Scientist: How does a nanobody grip a surface where exposed hydrophobic strands run beside loops rich in aspartate? That is the problem posed by this cyanophage protein with an outer membrane protein-like beta-barrel domain.

The target is: MILKGIAATAATLALSGPALAGPFYANFERNDGFVGSQHGGAINELHVGVDGKLAENVSAYAQAGPAYLQPSSGDGDTQFSGKAGASVAISDSLGAYGEVSFLTGDDDASYGIKTGLRYDF

The starting nanobody is: QVQLVETGGGLVQPGGSLKLSCAASGSIDSGYLAGWYRQAPGKQRELVATMFTKRITYSEDSVKGRFTISRDNAKNTVYLQMNSLKPEDTAVYYCNALNLYGNPANYWGQGTQVTVSS

Co-folded model of the target and the binder:
């Protein structure tokens, strides 16, 4: 229950947050997974999103839409997923970025947080 | 990181039943493809059954109708119910968890031996 409430809140904030001035985009993403050489399944996501600059050195995005969970064999299932992220140029050489994400489920939602640094030599 | 530990293997007569358990140290949620694999001596590891959510399950033809994968999210545990066991089911059974969402990752257990013989 709490995870479903958190996922719904995150999706609402991502879809209803401050208007970014950028144009809307569509994004299709397929992530295939293998166990050894054997294909296990995939997640197919079709999102509508927005992106833009929040400051000279800050970019952000949010996107959400249906997600089709497809095993290699058998029927799949349609869920809902979304992600939002930002990147910050700390200096000419160093940047930081982060992303939060969710994928609904029957009982359990998947929730992810990704952060990273990039240094250009 | 997620650690997987299989239990429930053993020696059983043909026609018997066993239930394997795979306990996970972390949550296995909707982003995970859970699976059971087996490897008989001298053979390659082969897929036995997988599940994506409680409603999406798959079993290979050789075990269809006899083996059922399931899970209990409250216990972070994946199961393999094996019925009508045959000598050809003798193998080491491995649990696998493959995260396809967010931060992709692939986890294996250490395996549990199942021996079907009279």
């Amino acid at each position: 229950m709490i995870l479903k409430g958190i996922a719904a809140t995150a999706a609402t904030l991502a879809l209803s947050g401050p208007a970014l001035a950028g144009p809307f985009y569509a994004n299709f993403e397929r992530n295939d997974g293998f166990v050894g050489s054997q294909h296990g399944g995939a997640i197919n996501e079709l999102h509508v999103g927005v992106d833009g600059k929040l400051a000279e050195n800050v970019s952000a995005y949010a996107q959400a839409g249906p997600a089709y969970l497809q095993p290699s064999s058998g029927d799949g299932d349609t869920q809902f997923s979304g992600k939002a992220g930002a990147s910050v140029a700390i200096s000419d050489s160093l940047g930081a970025y982060g992303e939060v994400s969710f994928l609904t489920g029957d009982d359990d939602a998947s929730y992810g947080i990704k952060t990273g640094l990039r240094y250009d030599f | 990181q997620v650690q997987l530990v299989e239990t429930g293997g053993g020696l059983v007569q043909p026609g018997g039943s066993l239930k394997l358990s795979c306990a996970a140290s972390g949550s296995i949620d909707s982003g995970y493809l859970a699976g059971w694999y087996r490897q008989a001596p001298g053979k390659q590891r082969e897929l036995v059954a997988t599940m994506f959510t409680k409603r999406i399950t798959y079993s290979e033809d050789s075990v269809k109708g006899r083996f059922t994968i399931s899970r209990d999210n409250a216990k972070n545990t994946v199961y393999l119910q094996m019925n009508s066991l045959k000598p050809e089911d003798t193998a080491v059974y491995y649990c696998n968890a493959l995260n396809l969402y967010g931060n992709p990752a692939n986890y294996w257990g250490q395996g549990t031996q199942v021996t079907v013989s009279s």

Colleague: It has to cover nonpolar patches while accommodating the polar groups around them. All structures and binding outcomes here are computed, and none is measured. Numbering runs sequentially along each chain, with no antibody scheme. Each step is compared with the incumbent, the best design so far.

Scientist: What does L33N+F52A do, in CDR1 and CDR2?

Colleague: It is predicted to diminish binding. Originally, binder Leu33 rests on target Gly40, and binder Phe52 covers target Ala42, Leu69, Gln70 and Pro71. The variant cannot be placed reliably, so its contacts are unknown. Losing hydrophobic bulk is a plausible cause, though either substitution could be responsible.

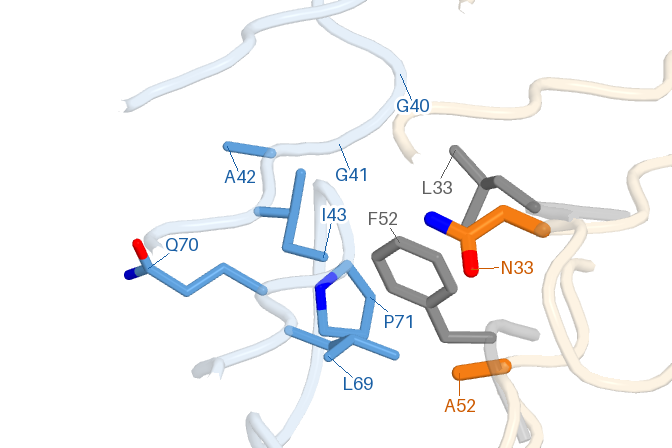
L33N+F52A near target Gly40, Leu69 and Pro71, with old side chains gray, new ones orange and target residues blue. In every panel, a dashed line is a polar contact in that particular model; the description keeps to bonds found in a majority of the models.

Scientist: And S30G, in CDR1?

Colleague: Predicted binding is unchanged, and the incumbent stays. Binder Ser30 hydrogen-bonds to the target backbone at Leu103, Thr104, Asp108 and Ser110, whereas glycine only grazes that stretch. Binder Asp29 trades its bond to target Ser110 for one to the Asp107 backbone, close to like charges. That rearrangement may offset the loss.

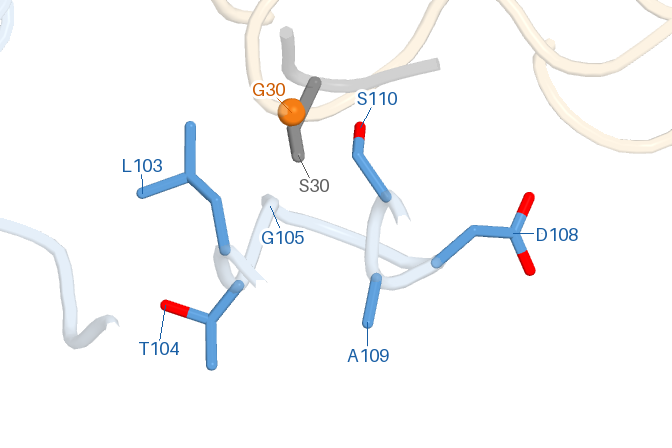
S30G beside target Leu103, Thr104, Asp108 and Ser110.

Scientist: How does A34V+Y101F compare?

Colleague: It ranks higher and becomes the incumbent. Binder position 34 has no lasting target contact either way. In CDR3, Tyr101 hydrogen-bonds to target Glu45 and the backbone of Gly82 and Phe102. Phenylalanine gives up those bonds, keeps its packing against target Ser101, Phe102 and Leu103, and adds Ser110. The hydroxyl seems dispensable, but the gain belongs to the pair.

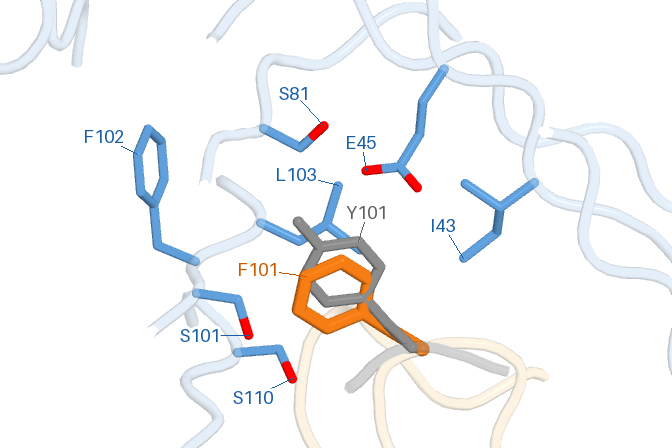
Y101F among target Glu45, Ser101, Phe102, Leu103 and Ser110.

Scientist: What about F52I+R55I, both in CDR2?

Colleague: Predicted affinity is lower. Binder Phe52 spans target Leu69, Gln70 and Pro71, while isoleucine reaches only Leu69. Binder Arg55 forms salt bridges with target Asp77 and Asp106, while isoleucine merely leans on Asp77. Both the narrower hydrophobic cover and the missing charge could contribute.

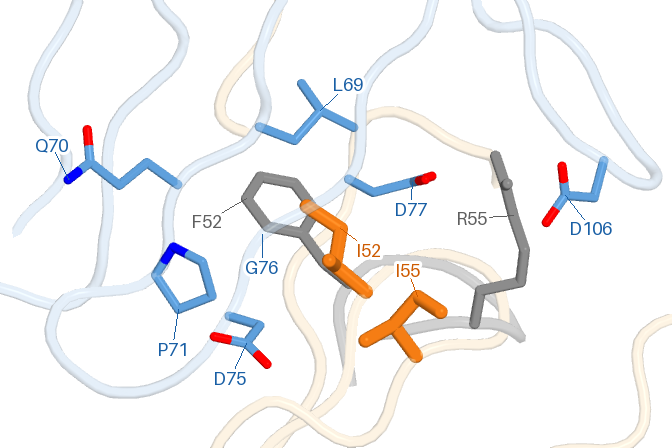
F52I+R55I with target Leu69, Pro71, Asp77 and Asp106.

Scientist: Take N106E, in CDR3.

Colleague: That substitution is predicted to boost binding, so it is carried forward. Binder Asn106 only brushes target Phe34, Val35 and Gly36. Glutamate lies against Val35 and hydrogen-bonds to the Gly36 backbone. Its extra methylene probably supplies the reach for both, although CDR1 loses a few contacts.

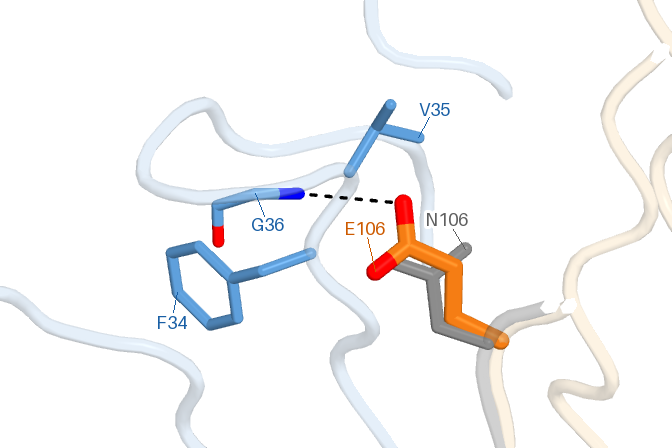
N106E next to target Phe34, Val35 and Gly36.

Scientist: What happens with G31R, in CDR1?

Colleague: Predicted binding is greatly reduced. Binder Gly31 sits lightly against target Leu103 and Ser110. Arginine packs against Ser110, but binder Asp29 and Ser30 both lose their hydrogen bonds to that residue, and framework Asn73 loses its bond to target Asp108. I infer that the large side chain pushes its neighbours out of position.

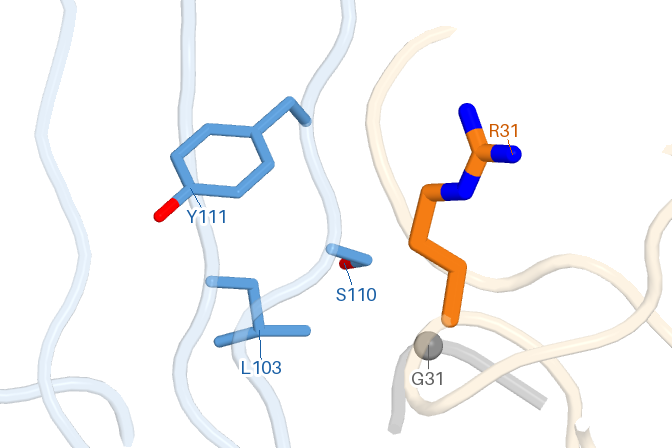
G31R near target Leu103, Ser110 and Tyr111.

Scientist: And K54H, in CDR2?

Colleague: It is a poorer predicted binder. Binder Lys54 lies along target Asp106 and forms a salt bridge with Asp107. Histidine keeps only the hydrogen bond from its own backbone to Asp106. Being shorter and mostly neutral, it likely suits this acidic loop less well, even though binder Arg55 gains a salt bridge to Asp106.

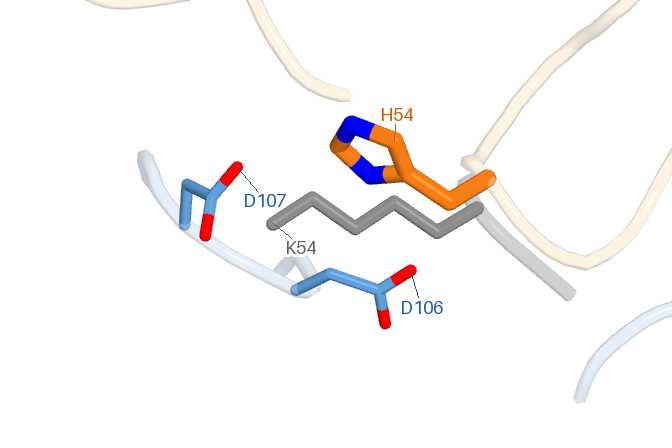
K54H facing target Asp106 and Asp107.

Scientist: Where does P104F, in CDR3, come out?

Colleague: It ranks lower. Binder Pro104 makes no consistent target contact. Phenylalanine reaches target Asn31 and Asp32, while binder Leu100 comes off target Ala42. Those polar residues may offer an aromatic ring little, and proline's rigidity may help shape the loop.

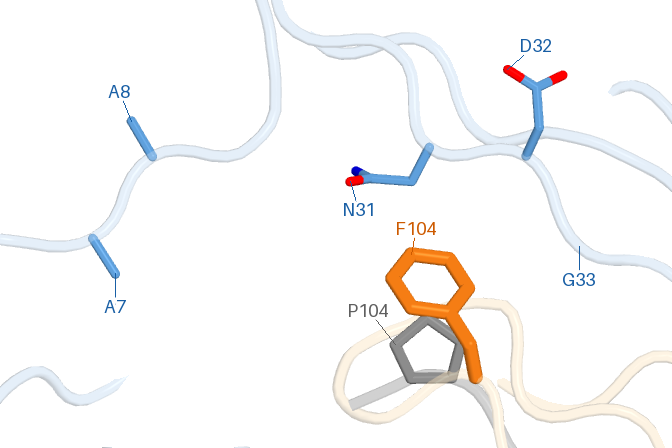
P104F by target Asn31, Asp32 and Gly33.

Scientist: What does Y58L do in CDR2?

Colleague: It is predicted to diminish binding. Tyrosine and leucine both rest on target Ser73, and the shifts elsewhere are mixed, so the contacts don't explain the result. A flat ring may simply fit this loop better.

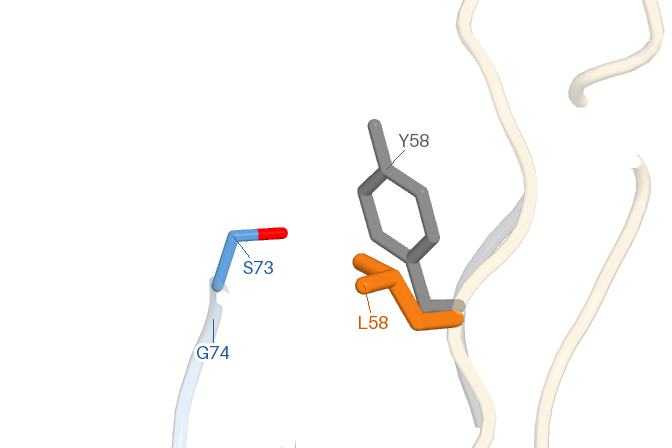
Y58L against target Ser73 and Gly74.

Scientist: How about R55K+Y58D?

Colleague: Predicted affinity is lower. At binder position 55, arginine and lysine both only skim target Asp77 here. Binder Asp58 loses most of tyrosine's contact with target Ser73, and binder Glu106 leaves target Val35. Losing the ring, or bringing negative charge toward an acidic loop, could account for it, though the two substitutions are confounded.

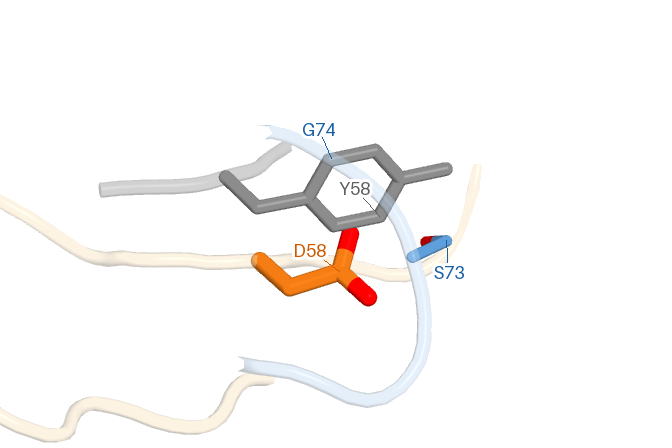
Y58D beside target Ser73 and Gly74.

Scientist: And N103L, in CDR3?

Colleague: Predicted binding is essentially unchanged, so asparagine stays. Binder Asn103 just grazes target Lys114, and leucine finds no regular partner. In this incumbent, the position appears too peripheral for polarity to matter much.

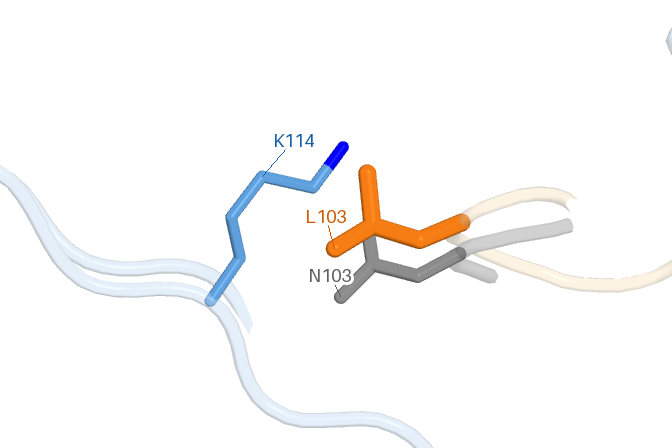
N103L near target Lys114.

Scientist: What comes of L100I+G102R, also in CDR3?

Colleague: Predicted binding is improved, and both substitutions are kept. Binder Ile100 retains leucine's contacts with target Gly33, Gly41, Ala42 and Ile43, and adds Asn31 and Asp32. Binder Gly102 hardly meets the target, but arginine forms salt bridges with target Glu29 and Glu45 and lies against Ser101 and Gly112. Pairing with two carboxylates plausibly outweighs repulsion from nearby target Lys83, although the broader packing may help too.

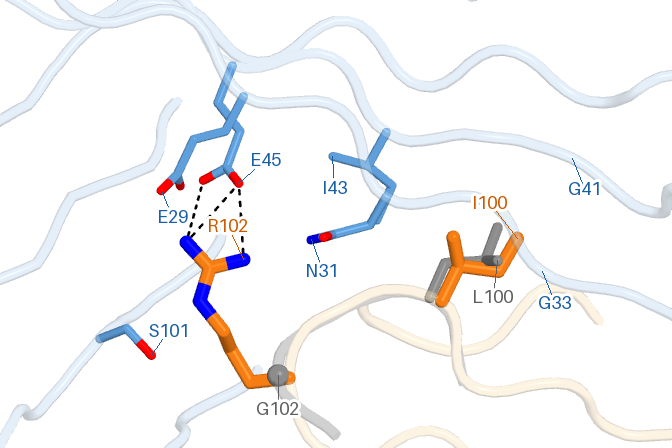
L100I+G102R among target Glu29, Asn31, Ile43 and Glu45.

Scientist: How does S30P+R102G fare?

Colleague: It ranks far lower. Binder Gly102 forfeits both glutamate salt bridges. Binder Pro30 packs along target Leu103 to Gly105, Ala109 and Ser110, and its backbone bonds to Ser110, but serine's bonds to the target backbone disappear. CDR2 also loses hydrogen bonds to target Asp77 and Asp106. The missing arginine is a likely contributor, but proline's share cannot be separated.

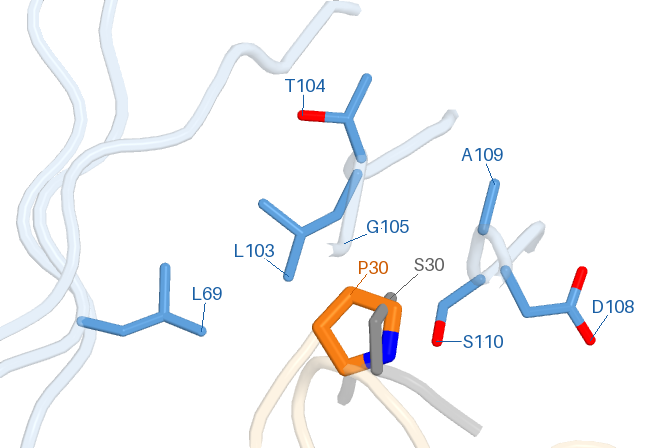
S30P along target Leu103, Thr104, Ala109 and Ser110.

Scientist: What about D29I+T53R, across CDR1 and CDR2?

Colleague: Predicted affinity is much lower. In the incumbent, binder Asp29 hydrogen-bonds to target Ser110, and binder Thr53 to target Asp77. The variant has no dependable modelled position, so I can't describe new contacts. Isoleucine cannot make aspartate's bond, and arginine may be too large for threonine's place, despite the acidic surroundings.

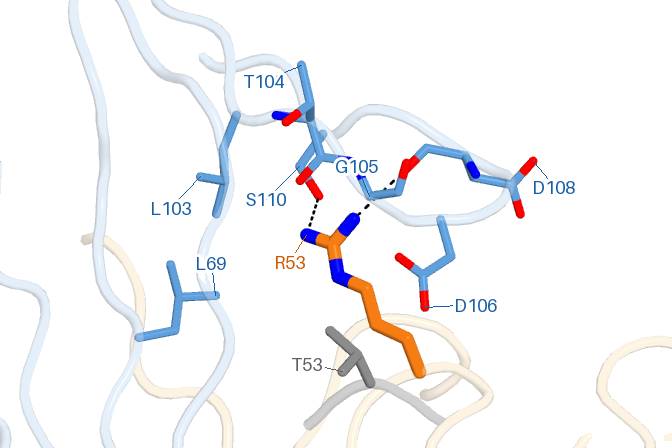
T53R near target Leu103, Asp106 and Asp108.

Scientist: And I56T, in CDR2?

Colleague: This is a better predicted binder and takes over as incumbent. Binder Ile56 touches target Asp75 and Asp77. Threonine keeps both and adds Pro71 and Gly76, while binder Thr53 gains contact with target Asp106. A smaller, more polar side chain probably nestles into this acidic turn more easily, though it shows no new hydrogen bond.

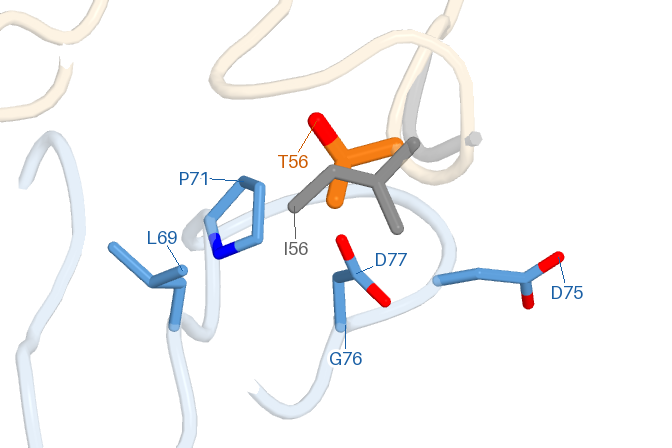
I56T against target Pro71, Asp75, Gly76 and Asp77.

Scientist: What does R55K do alone?

Colleague: It leaves predicted binding about the same, and arginine is retained. Binder Lys55 still lies against target Asp77 but lacks arginine's salt bridge, so that bridge seems dispensable. This also points toward Y58D as the costly half of R55K+Y58D, although the incumbent has changed since.

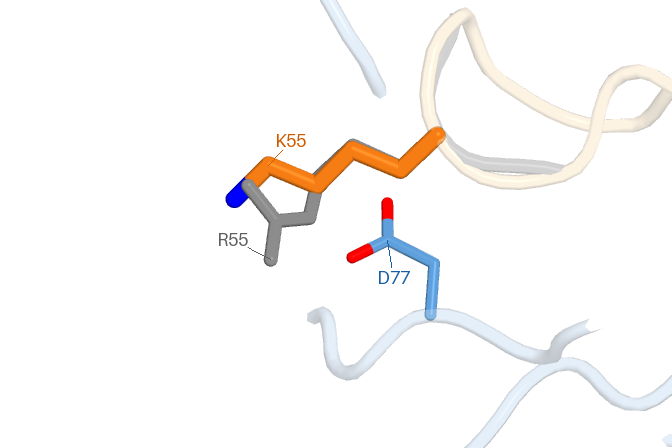
R55K facing target Asp77.

Scientist: How does D29V+F101L compare?

Colleague: Predicted binding is reduced. Binder Val29 still touches target Ser110 but cannot hydrogen-bond with its side chain. Binder Leu101 keeps target Ile43 and Leu103 and packs against Asn31 and Glu45, but loses the ring's contacts with Ser101, Phe102 and Ser110. Binder Ser30 also loses its bonds to the Leu103 and Ser110 backbone. Either substitution could loosen the hold on these strands.

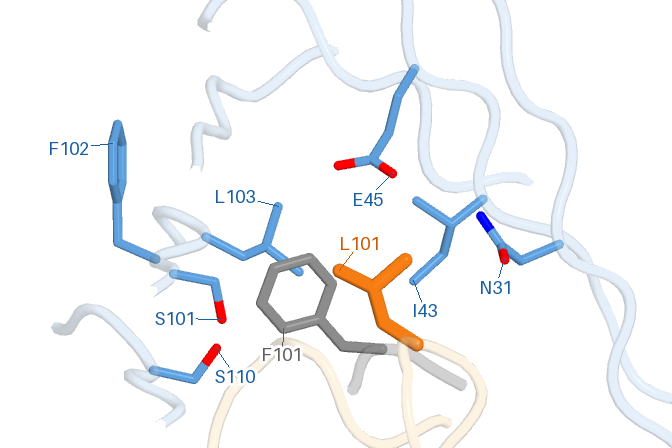
F101L among target Ile43, Glu45, Phe102 and Leu103.

Scientist: Which design is best overall?

Colleague: The one carrying A34V+I56T+L100I+Y101F+G102R+N106E. It ranks far higher than the start, and its interface is predicted with confidence.

Its sequence is: QVQLVETGGGLVQPGGSLKLSCAASGSIDSGYLVGWYRQAPGKQRELVATMFTKRTTYSEDSVKGRFTISRDNAKNTVYLQMNSLKPEDTAVYYCNALNIFRNPAEYWGQGTQVTVSS

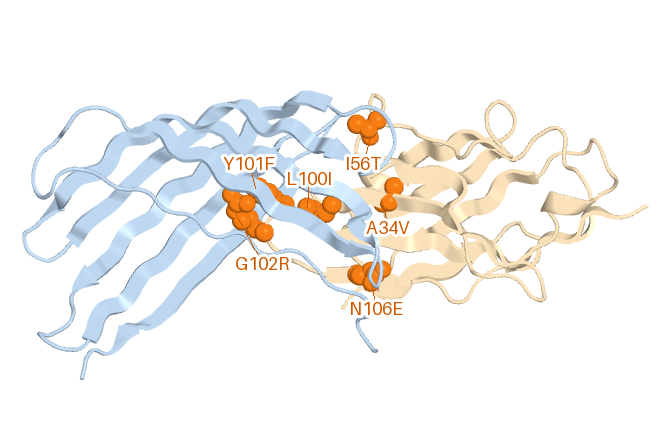
The whole final complex, with the target pale blue, the binder pale orange and side chains that differ from the start as orange spheres.

Scientist: So what does this target want from a binder?

Colleague: The predictions favor a CDR3 with hydrophobic packing beside well-placed charges. That means binder Ile100 and aromatic Phe101 on the strands around target Ile43 and Leu103, Arg102 between target Glu29 and Glu45, and Glu106 reaching the target Gly36 backbone. Binder Tyr37 and Trp108 help cover target Val35.

In CDR2, they favor rings at 52 and 58, lysine at 54 beside target Asp106, and small polar threonines at 53 and 56 near target Asp77. Position 55 accepts arginine or lysine. In CDR1, they favor Asp29 bonding to target Ser110 and glycine at 31. Support for positions 29, 52, 53 and 100 to 102 comes from paired substitutions, so it is less certain.

The things to avoid are bulk at binder position 31, phenylalanine in place of Pro104, and giving up the interface rings or the charge at 54. Arginine is not automatically welcome on this acidic surface: the predictions favor it where it has room and carboxylates to pair with.